The binder covers a mostly helical surface of a Tail E family protein from Zymomonas mobilis, where a hydrophobic patch is edged by polar and charged residues. Nothing here was tested in a laboratory: the structures and all effects on binding are computed.

Target sequence: MENENTIAPDQSQNATVNAVTPAADVVASPVIDASANNTIKLGYALMRGEQEIKNIELRKPVTGDLRGLSVTQLLNTDVDQMCKFLPRITTPALMPSEIEKLPVGDFLSLAMKSLGFFTESQSQTA

Starting binder, a 92-residue minibinder: SEEMIEELLEAGVSPEDTRQFKLWANYFYYMARKKRSGELKELADELVELMFKLMLDGSFKGFDGGKPEVADTEEGKEFMKLLERFEKLVNQ

Structure prediction before any mutation:
């Protein structure tokens, strides 16, 4: 059995939305996910010179974003892999040096959100 | 440790929450190794132990918007103190 665990889970982009529920058509999950699930508000603003960055948007990764990375290690919470992954899917694109200086809670929020693209029931694949 | 993960699952903590605990523990130890700091290693040990106890009793809910959600108890206050100390050392 190979570690195709990359996307084997029936992930979805919409939180909980929705695609997994038995009544998938009824309460259309997209509403729940659209604006809040893909943006993380930093607890402490990241500074680039005088510019403050308070919100980081994450996008659903595509296969190219995973090049040179191990999805198995990402799913096993490998921090070094996560520091290489987040710059590829964040807007503004975070630099590795910035990720290393993030407050713990901000890093963890970003990491957990990014893993949600692989493990959520939104039925999305990278 | 895997023993902690098993205890969390036995206590009814969801698999998603146990995965989060593992990520948090890995992060604390990663930073301690990256900074080559014995003090950070000791803080990581304490943070992981305290997170484990707080999750077992439902007093720790994780991080919301970058801030920990922890009960206002003596143990929760201690966790906040240790976390603040950890962050200060990482950012020196």
């Amino acid at each position: 059995m190979e570690n195709e665990n990359t996307i084997a889970p029936d992930q979805s982009q919409n939180a909980t939305v929705n695609a997994v529920t038995p009544a998938a058509d009824v309460v259309a999950s997209p509403v729940i996910d659209a604006s809040a699930n893909n943006t993380i508000k930093l607890g402490y603003a990241l500074m680039r010179g005088e510019q403050e960055i308070k919100n980081i948007e994450l996008r659903k990764p595509v296969t190219g974003d995973l090049r040179g990375l191990s999805v198995t290690q990402l799913l096993n919470t490998d921090v070094d892999q996560m520091c290489k992954f987040l710059p590829r899917i964040t807007t503004p694109a975070l630099m590795p040096s910035e990720i290393e200086k993030l407050p713990v809670g901000d890093f963890l929020s970003l990491a957990m959100k990014s893993l949600g693209f692989f493990t959520e029931s939104q039925s999305q694949t990278a | 440790s895997e023993e902690m993960i098993e205890e969390l699952l036995e206590a009814g903590v969801s698999p998603e929450d146990t995965r989060q605990f593992k990520l948090w523990a890995n992060y604390f130890y990663y930073m301690a190794r990256k900074k080559r700091s014995g003090e950070l290693k000791e803080l990581a040990d304490e943070l992981v132990e305290l997170m484990f106890k707080l999750m077992l009793d439902g007093s720790f809910k994780g991080f919301d918007g970058g801030k920990p959600e922890v009960a206002d108890t003596e143990e929760g206050k201690e966790f906040m103190k240790l976390l603040e100390r950890f962050e200060k050392l990482v950012n020196q």

The binder's helix 2 lies across target residues T77, V79, V104, F107, L108 and M112, flanked by strand 1 and helix 4. Each candidate mutates the binder and is compared with the working design, the best so far.

## Candidate 1

Does R19M make this a weaker binder? No, predicted binding is about the same. The helix 2 arginine only grazes the target's L75, T77 and T119, and methionine likewise grazes L75, T77, M112 and L115. One loose contact seems as good as another, and R19 stays.

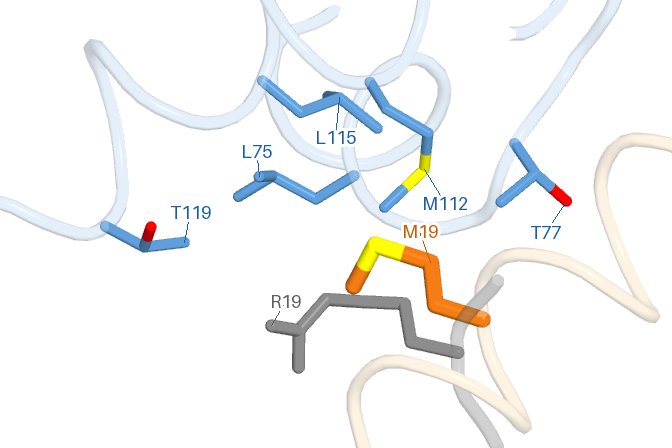
R19M near target L75, T77, M112, L115 and T119, with the old side chain gray, the new one orange and the target blue. Only one of the repeated predictions is pictured each time, with dashes for its possible hydrogen bonds; some don't hold up in repeat predictions, and the text doesn't count them.

## Candidate 2

How would you rate F60I? Most likely harmful, and it is dropped. This loop phenylalanine has no steady contact with the target, yet with isoleucine the complex cannot be modelled confidently. Its ring may support the binder's own fold.

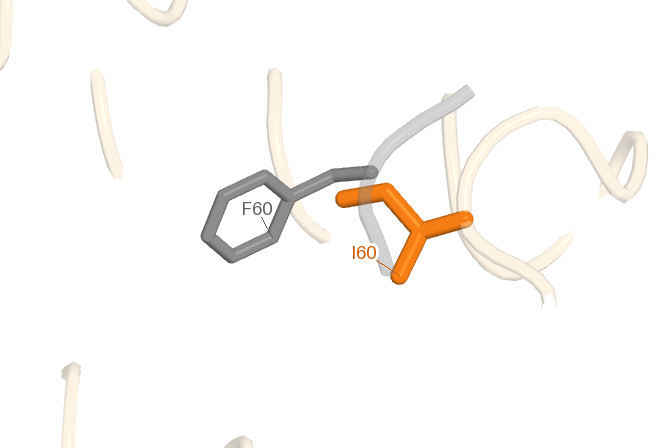
F60I, with no target residue close enough to draw.

## Candidate 3

True or false: would Y27K, G66L and E87D together outperform the working design? False, they are predicted to tie, so none is kept. On helix 2, lysine gives up tyrosine's packing against the target's V79 and V104, keeps F107, and hydrogen bonds to the backbone of E100 and L102. The binder's Y30 also gains a bond to E100. However, loop residue 66 loses its backbone bond to target S109, and the shorter D87 on helix 4 loses one to V104. Gains and losses may cancel.

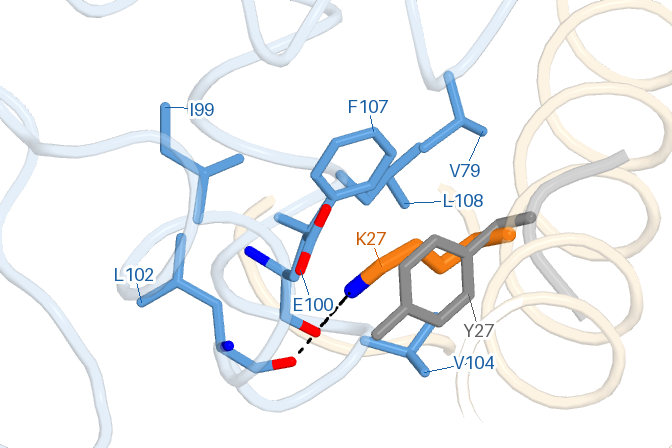
Y27K among target V79, I99, E100, L102, V104, F107 and L108.

## Candidate 4

Would you expect E16K, K22S and M55F to destabilise the complex? No, it is likely stabilised, and this becomes the working design. On helix 2, K16 reaches the target's M112, where glutamate made no steady contact, and the small S22 settles against T77, which lysine only brushed. Position 55, on helix 3, has no steady contact before or after. This candidate cannot separate their contributions.

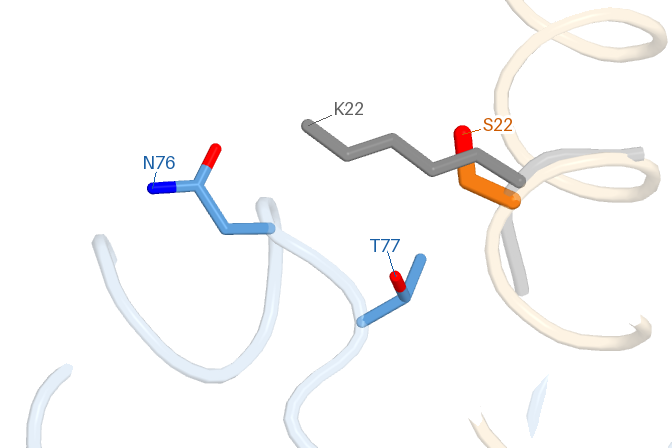
K22S beside target N76 and T77.

## Candidate 5

Is it true that K16E would impair recognition of the target? No, predicted recognition holds steady, and K16 stays. Restoring glutamate loosens the contact with target M112 at no evident cost, so the previous gain probably owes more to S22, F55 or both.

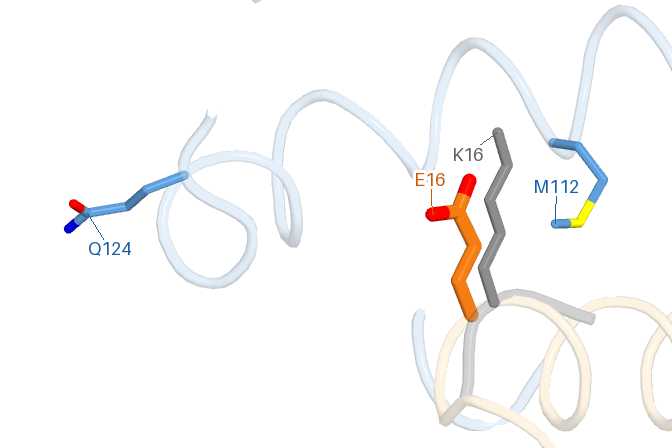
K16E near target M112 and Q124.

## Candidate 6

Do P15A, N26S and M31F reduce the binder's hold? Yes, the predicted hold is greatly reduced, and all three helix 2 mutations are dropped. P15 has no steady target contact and M31 only skims E100, but N26 hydrogen bonds to both the side chain and backbone of target T77. Serine may be too short for that, although with no reliable pose the cause remains open.

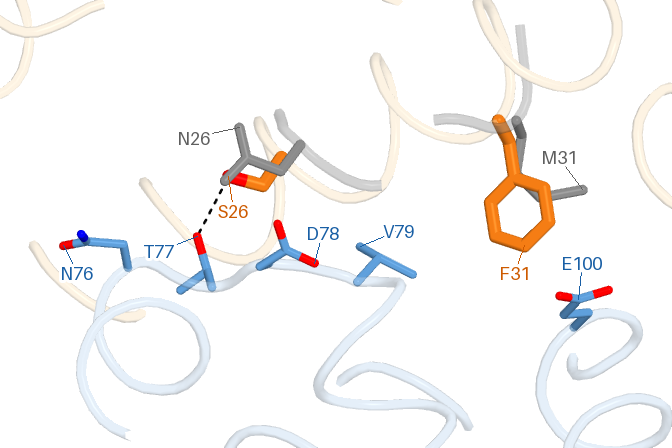
N26S and M31F near target N76, T77, D78, V79 and E100.

## Candidate 7

Does V70L weaken binding? No, it is computed to be essentially unchanged. Neither side chain at this strand 2 position steadily touches the target, which may be why the extra carbon matters little. V70 stays.

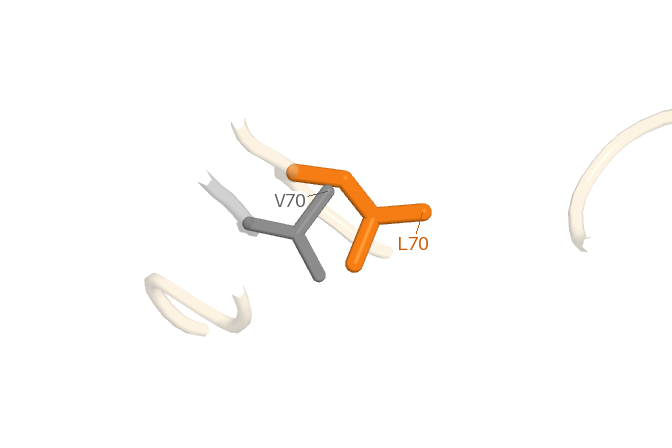
V70L, with no target residue within drawing range.

## Candidate 8

How do W24D, Y30V and M31F rate? Most likely very harmful, so they are discarded. On helix 2, W24 rests against the target's V104 and L108, and Y30 against V79. Aspartate would bring charge into a hydrophobic patch, and valine would shorten the reach, but no trustworthy pose emerges to check either idea. M31F, near E100, is shared with candidate 6 and is suspect without being isolated.

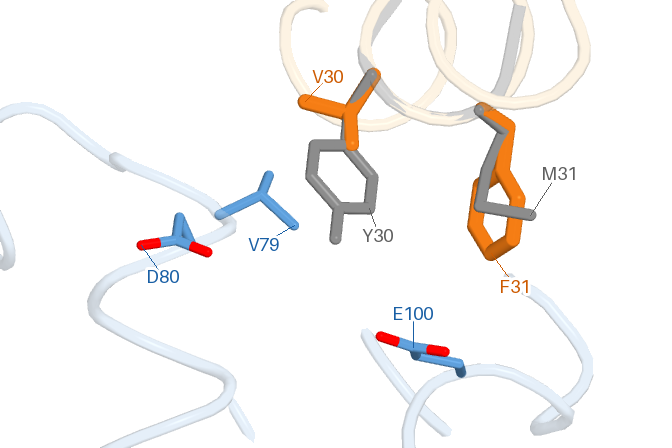
Y30V and M31F near target V79, D80 and E100, with the variant laid onto the earlier design's pose.

## Candidate 9

True or false: would L83F beat the working design? False, a tie is predicted, and L83 stays. Both hydrophobic side chains on helix 4 lean against the target's V104. The binder's E87 loses its bond to the V104 backbone, perhaps offsetting any benefit of the larger ring.

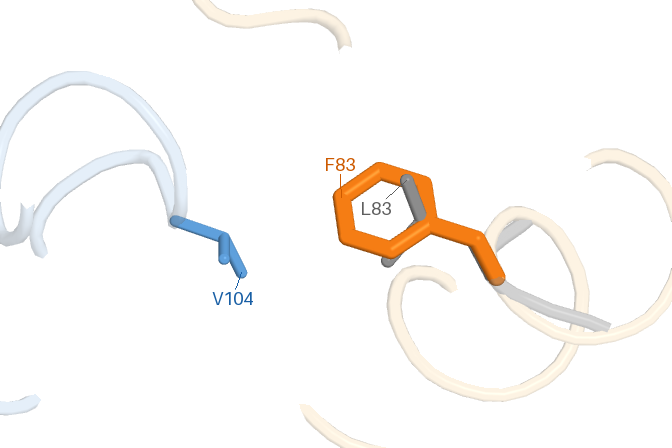
L83F beside target V104, with the old binder laid onto the new pose.

## Candidate 10

Would Y30L, F63Y and G65L destabilise the complex? Yes, severely, by prediction, and they are rejected. Y30 covers the target's V79, F63 on strand 1 covers G105 and L108, and loop residue G65 lies lightly against K41, G43, D106 and S109. Leucine might crowd the space glycine occupies, but the new pose is too uncertain to assign blame.

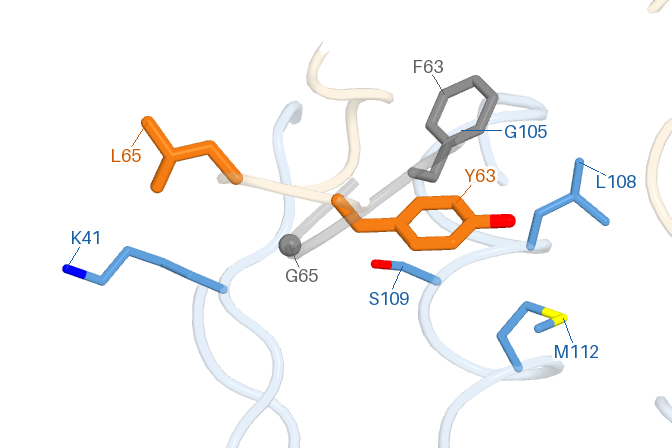
F63Y and G65L near target K41, G105, L108, S109 and M112.

## Candidate 11

Is it true that N91D would impair recognition? Yes, predicted recognition suffers, so N91 stays. At the end of helix 4, asparagine grazes the target's K101. Aspartate might seem a natural partner for lysine, but makes no steady contact. So small a change in contacts hardly explains the loss.

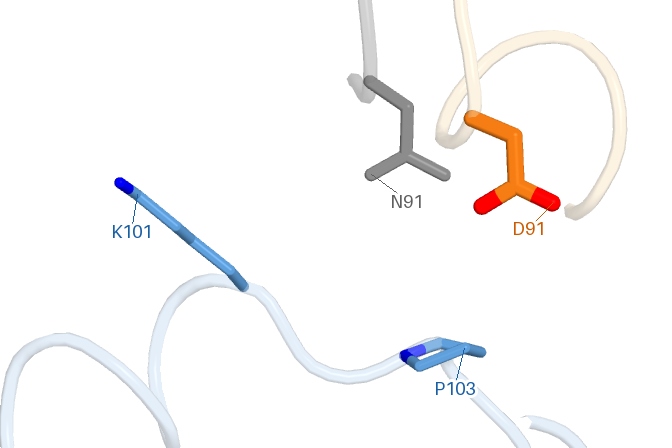
N91D near target K101 and P103.

## Candidate 12

Does W24M loosen the binder's hold? No, the predicted hold becomes much firmer, giving a new working design. Methionine meets the same target residues as tryptophan, V104 and L108, while the binder's Y30 gains packing against E100. A slimmer, flexible hydrophobic chain may let helix 2 seat better.

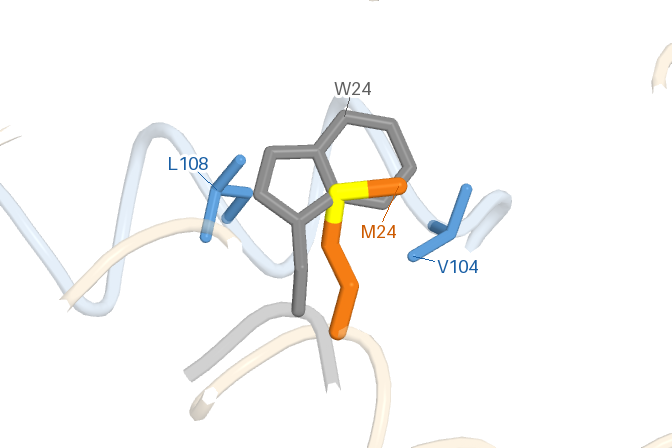
W24M against target V104 and L108.

## Candidate 13

Does K67L make the binder weaker? No, modelled binding is about level, and K67 stays. The strand 2 lysine just brushes the target's Y44, and leucine makes no steady contact, suggesting that this edge contributes little.

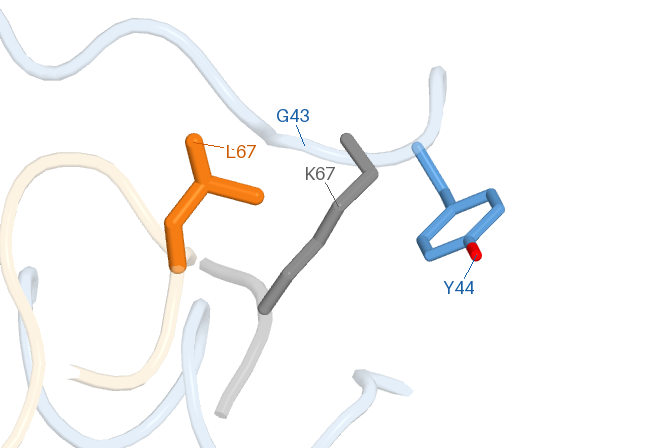
K67L near target G43 and Y44.

## Candidate 14

How would you rate M80E? Most likely beneficial, and it joins the working design. Neither residue at this helix 4 position steadily contacts the target, so the interface offers no direct explanation. Glutamate may act through the binder's own structure or overall charge.

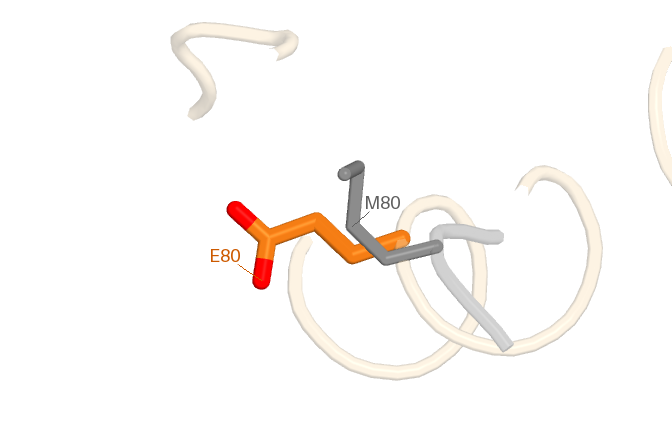
M80E, with no target residue near enough to show.

## Candidate 15

True or false: would S22N, F63Y and G65D outperform the working design? False, they are predicted to underperform and are dropped. N22 retains serine's hydrogen bond and packing with target T77, and Y63 still covers V104, G105 and L108. D65 loses glycine's light touch on G43 and Y44, and the binder's Y27 loses a bond to the I99 backbone. As in candidate 10, F63Y and the loss of G65 come together, so either could be responsible.

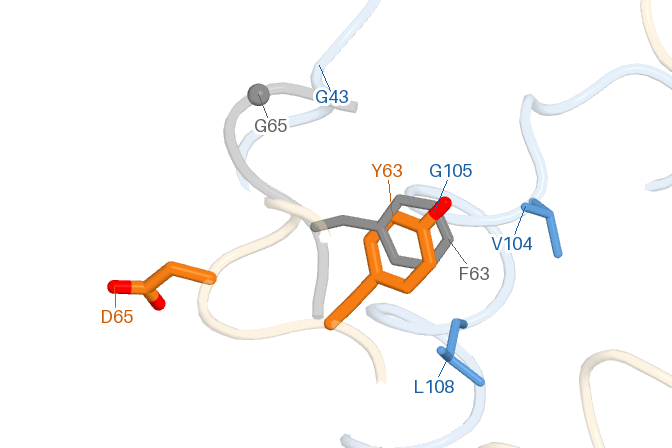
F63Y and G65D near target G43, V104, G105 and L108.

## Candidate 16

Would you expect S22T, N26F and N91D to destabilise the complex? Yes, it is likely much less stable, and none is kept. T22 loses contact with target T77, and F26, whose ring cannot replace asparagine's hydrogen bonds, only skims N76 and T77. The binder's R19 and Y30 also come away from L115 and C83. Losing the bonds to T77 is a plausible cause, though D91, again without steady contact, was already unfavorable alone.

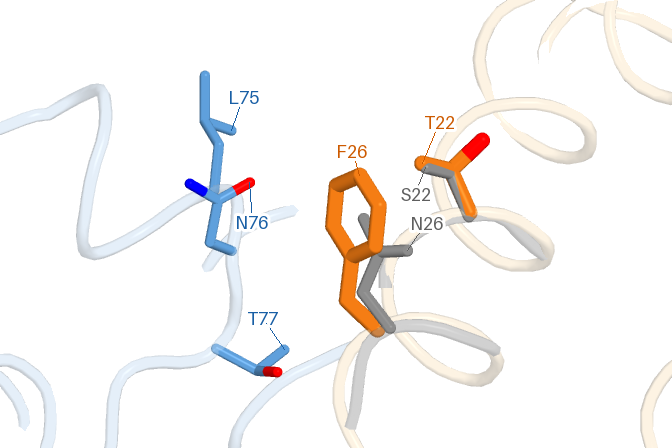
N26F and S22T near target L75, N76 and T77, with the old binder laid onto the new pose.

## Candidate 17

Is it true that M24F would impair recognition? Yes, predicted recognition falls sharply, so M24 stays. Phenylalanine still meets the target's V104 and L108, and the binder's G66 gains a backbone bond to G105. But Q20 loses its packing with L108, Y27 its bond to I99, and Y30 its packing with E100. Like tryptophan, this rigid ring may keep neighboring residues from seating well.

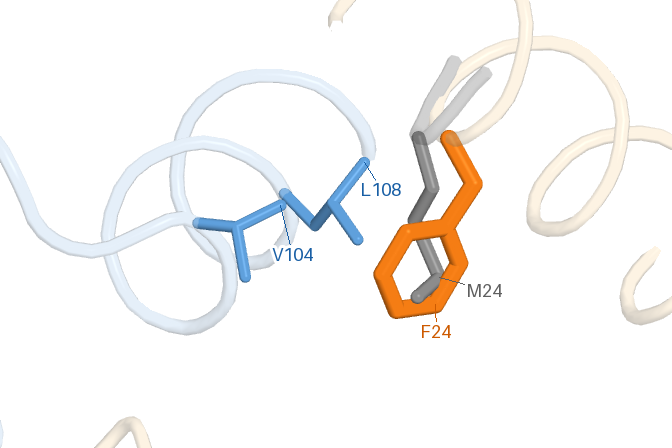
M24F against target V104 and L108.

## Candidate 18

Does E87L reduce the binder's hold? Yes, the predicted hold weakens, and E87 stays. This helix 4 glutamate lies against the target's P103 and hydrogen bonds to the V104 backbone. Leucine only grazes L102, P103 and V104. Candidates 3 and 9 lost that bond and still tied, so losing the bond may be only part of the cost.

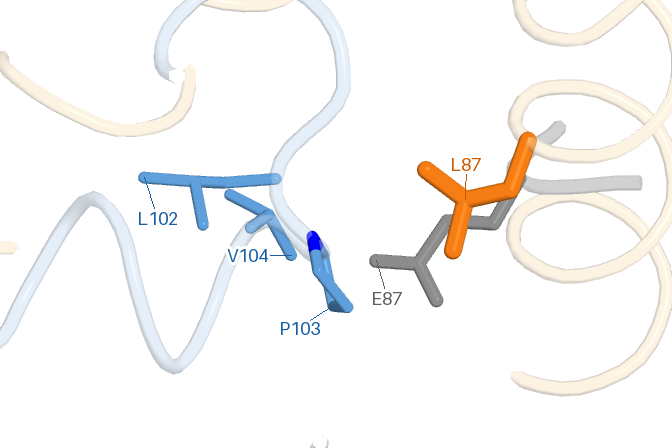
E87L near target L102, P103 and V104.

## What the target wants

The best design is candidate 14, carrying E16K, K22S, W24M, M55F and M80E. It is predicted to bind far better than the start, with a confidently modelled interface.

Final sequence: SEEMIEELLEAGVSPKDTRQFSLMANYFYYMARKKRSGELKELADELVELMFKLFLDGSFKGFDGGKPEVADTEEGKEFEKLLERFEKLVNQ

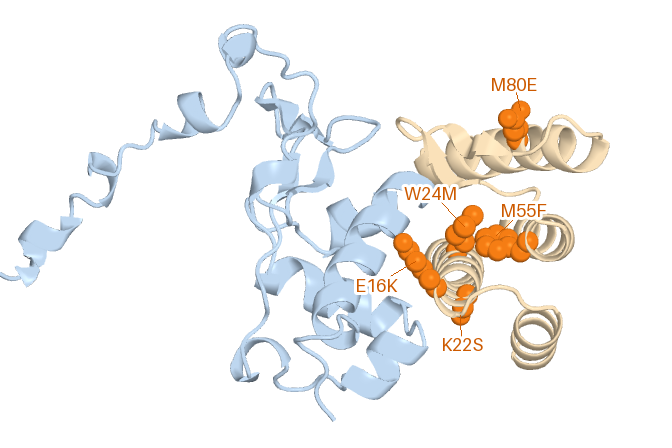
The final complex, target pale blue and binder pale orange, with side chains that differ from the start as orange spheres.

The predictions favor hydrophobic cover for the target's V104, L108 and M112, supplied by the binder's L23, M24, Y27, F28, F63 and L83, with help from Q20. Position 24 gives the clearest lesson: flexible methionine does far better than either aromatic ring tried.

Around that core, the favored design uses polar partners. Binder S22 and N26 hydrogen bond to target T77, Y30 and K34 engage E100, Y27 bonds to the backbone of I99 and L102, and E87 to that of V104.

The predictions argue against F60I, E87L and N91D, and favor glutamate at 80 although it makes no steady contact. Replacing N26, Y30, M31, F63 or G65 also looks risky, but those changes were tried only in combinations. Positions 16, 19, 67, 70 and 83 tolerate the single substitutions tried.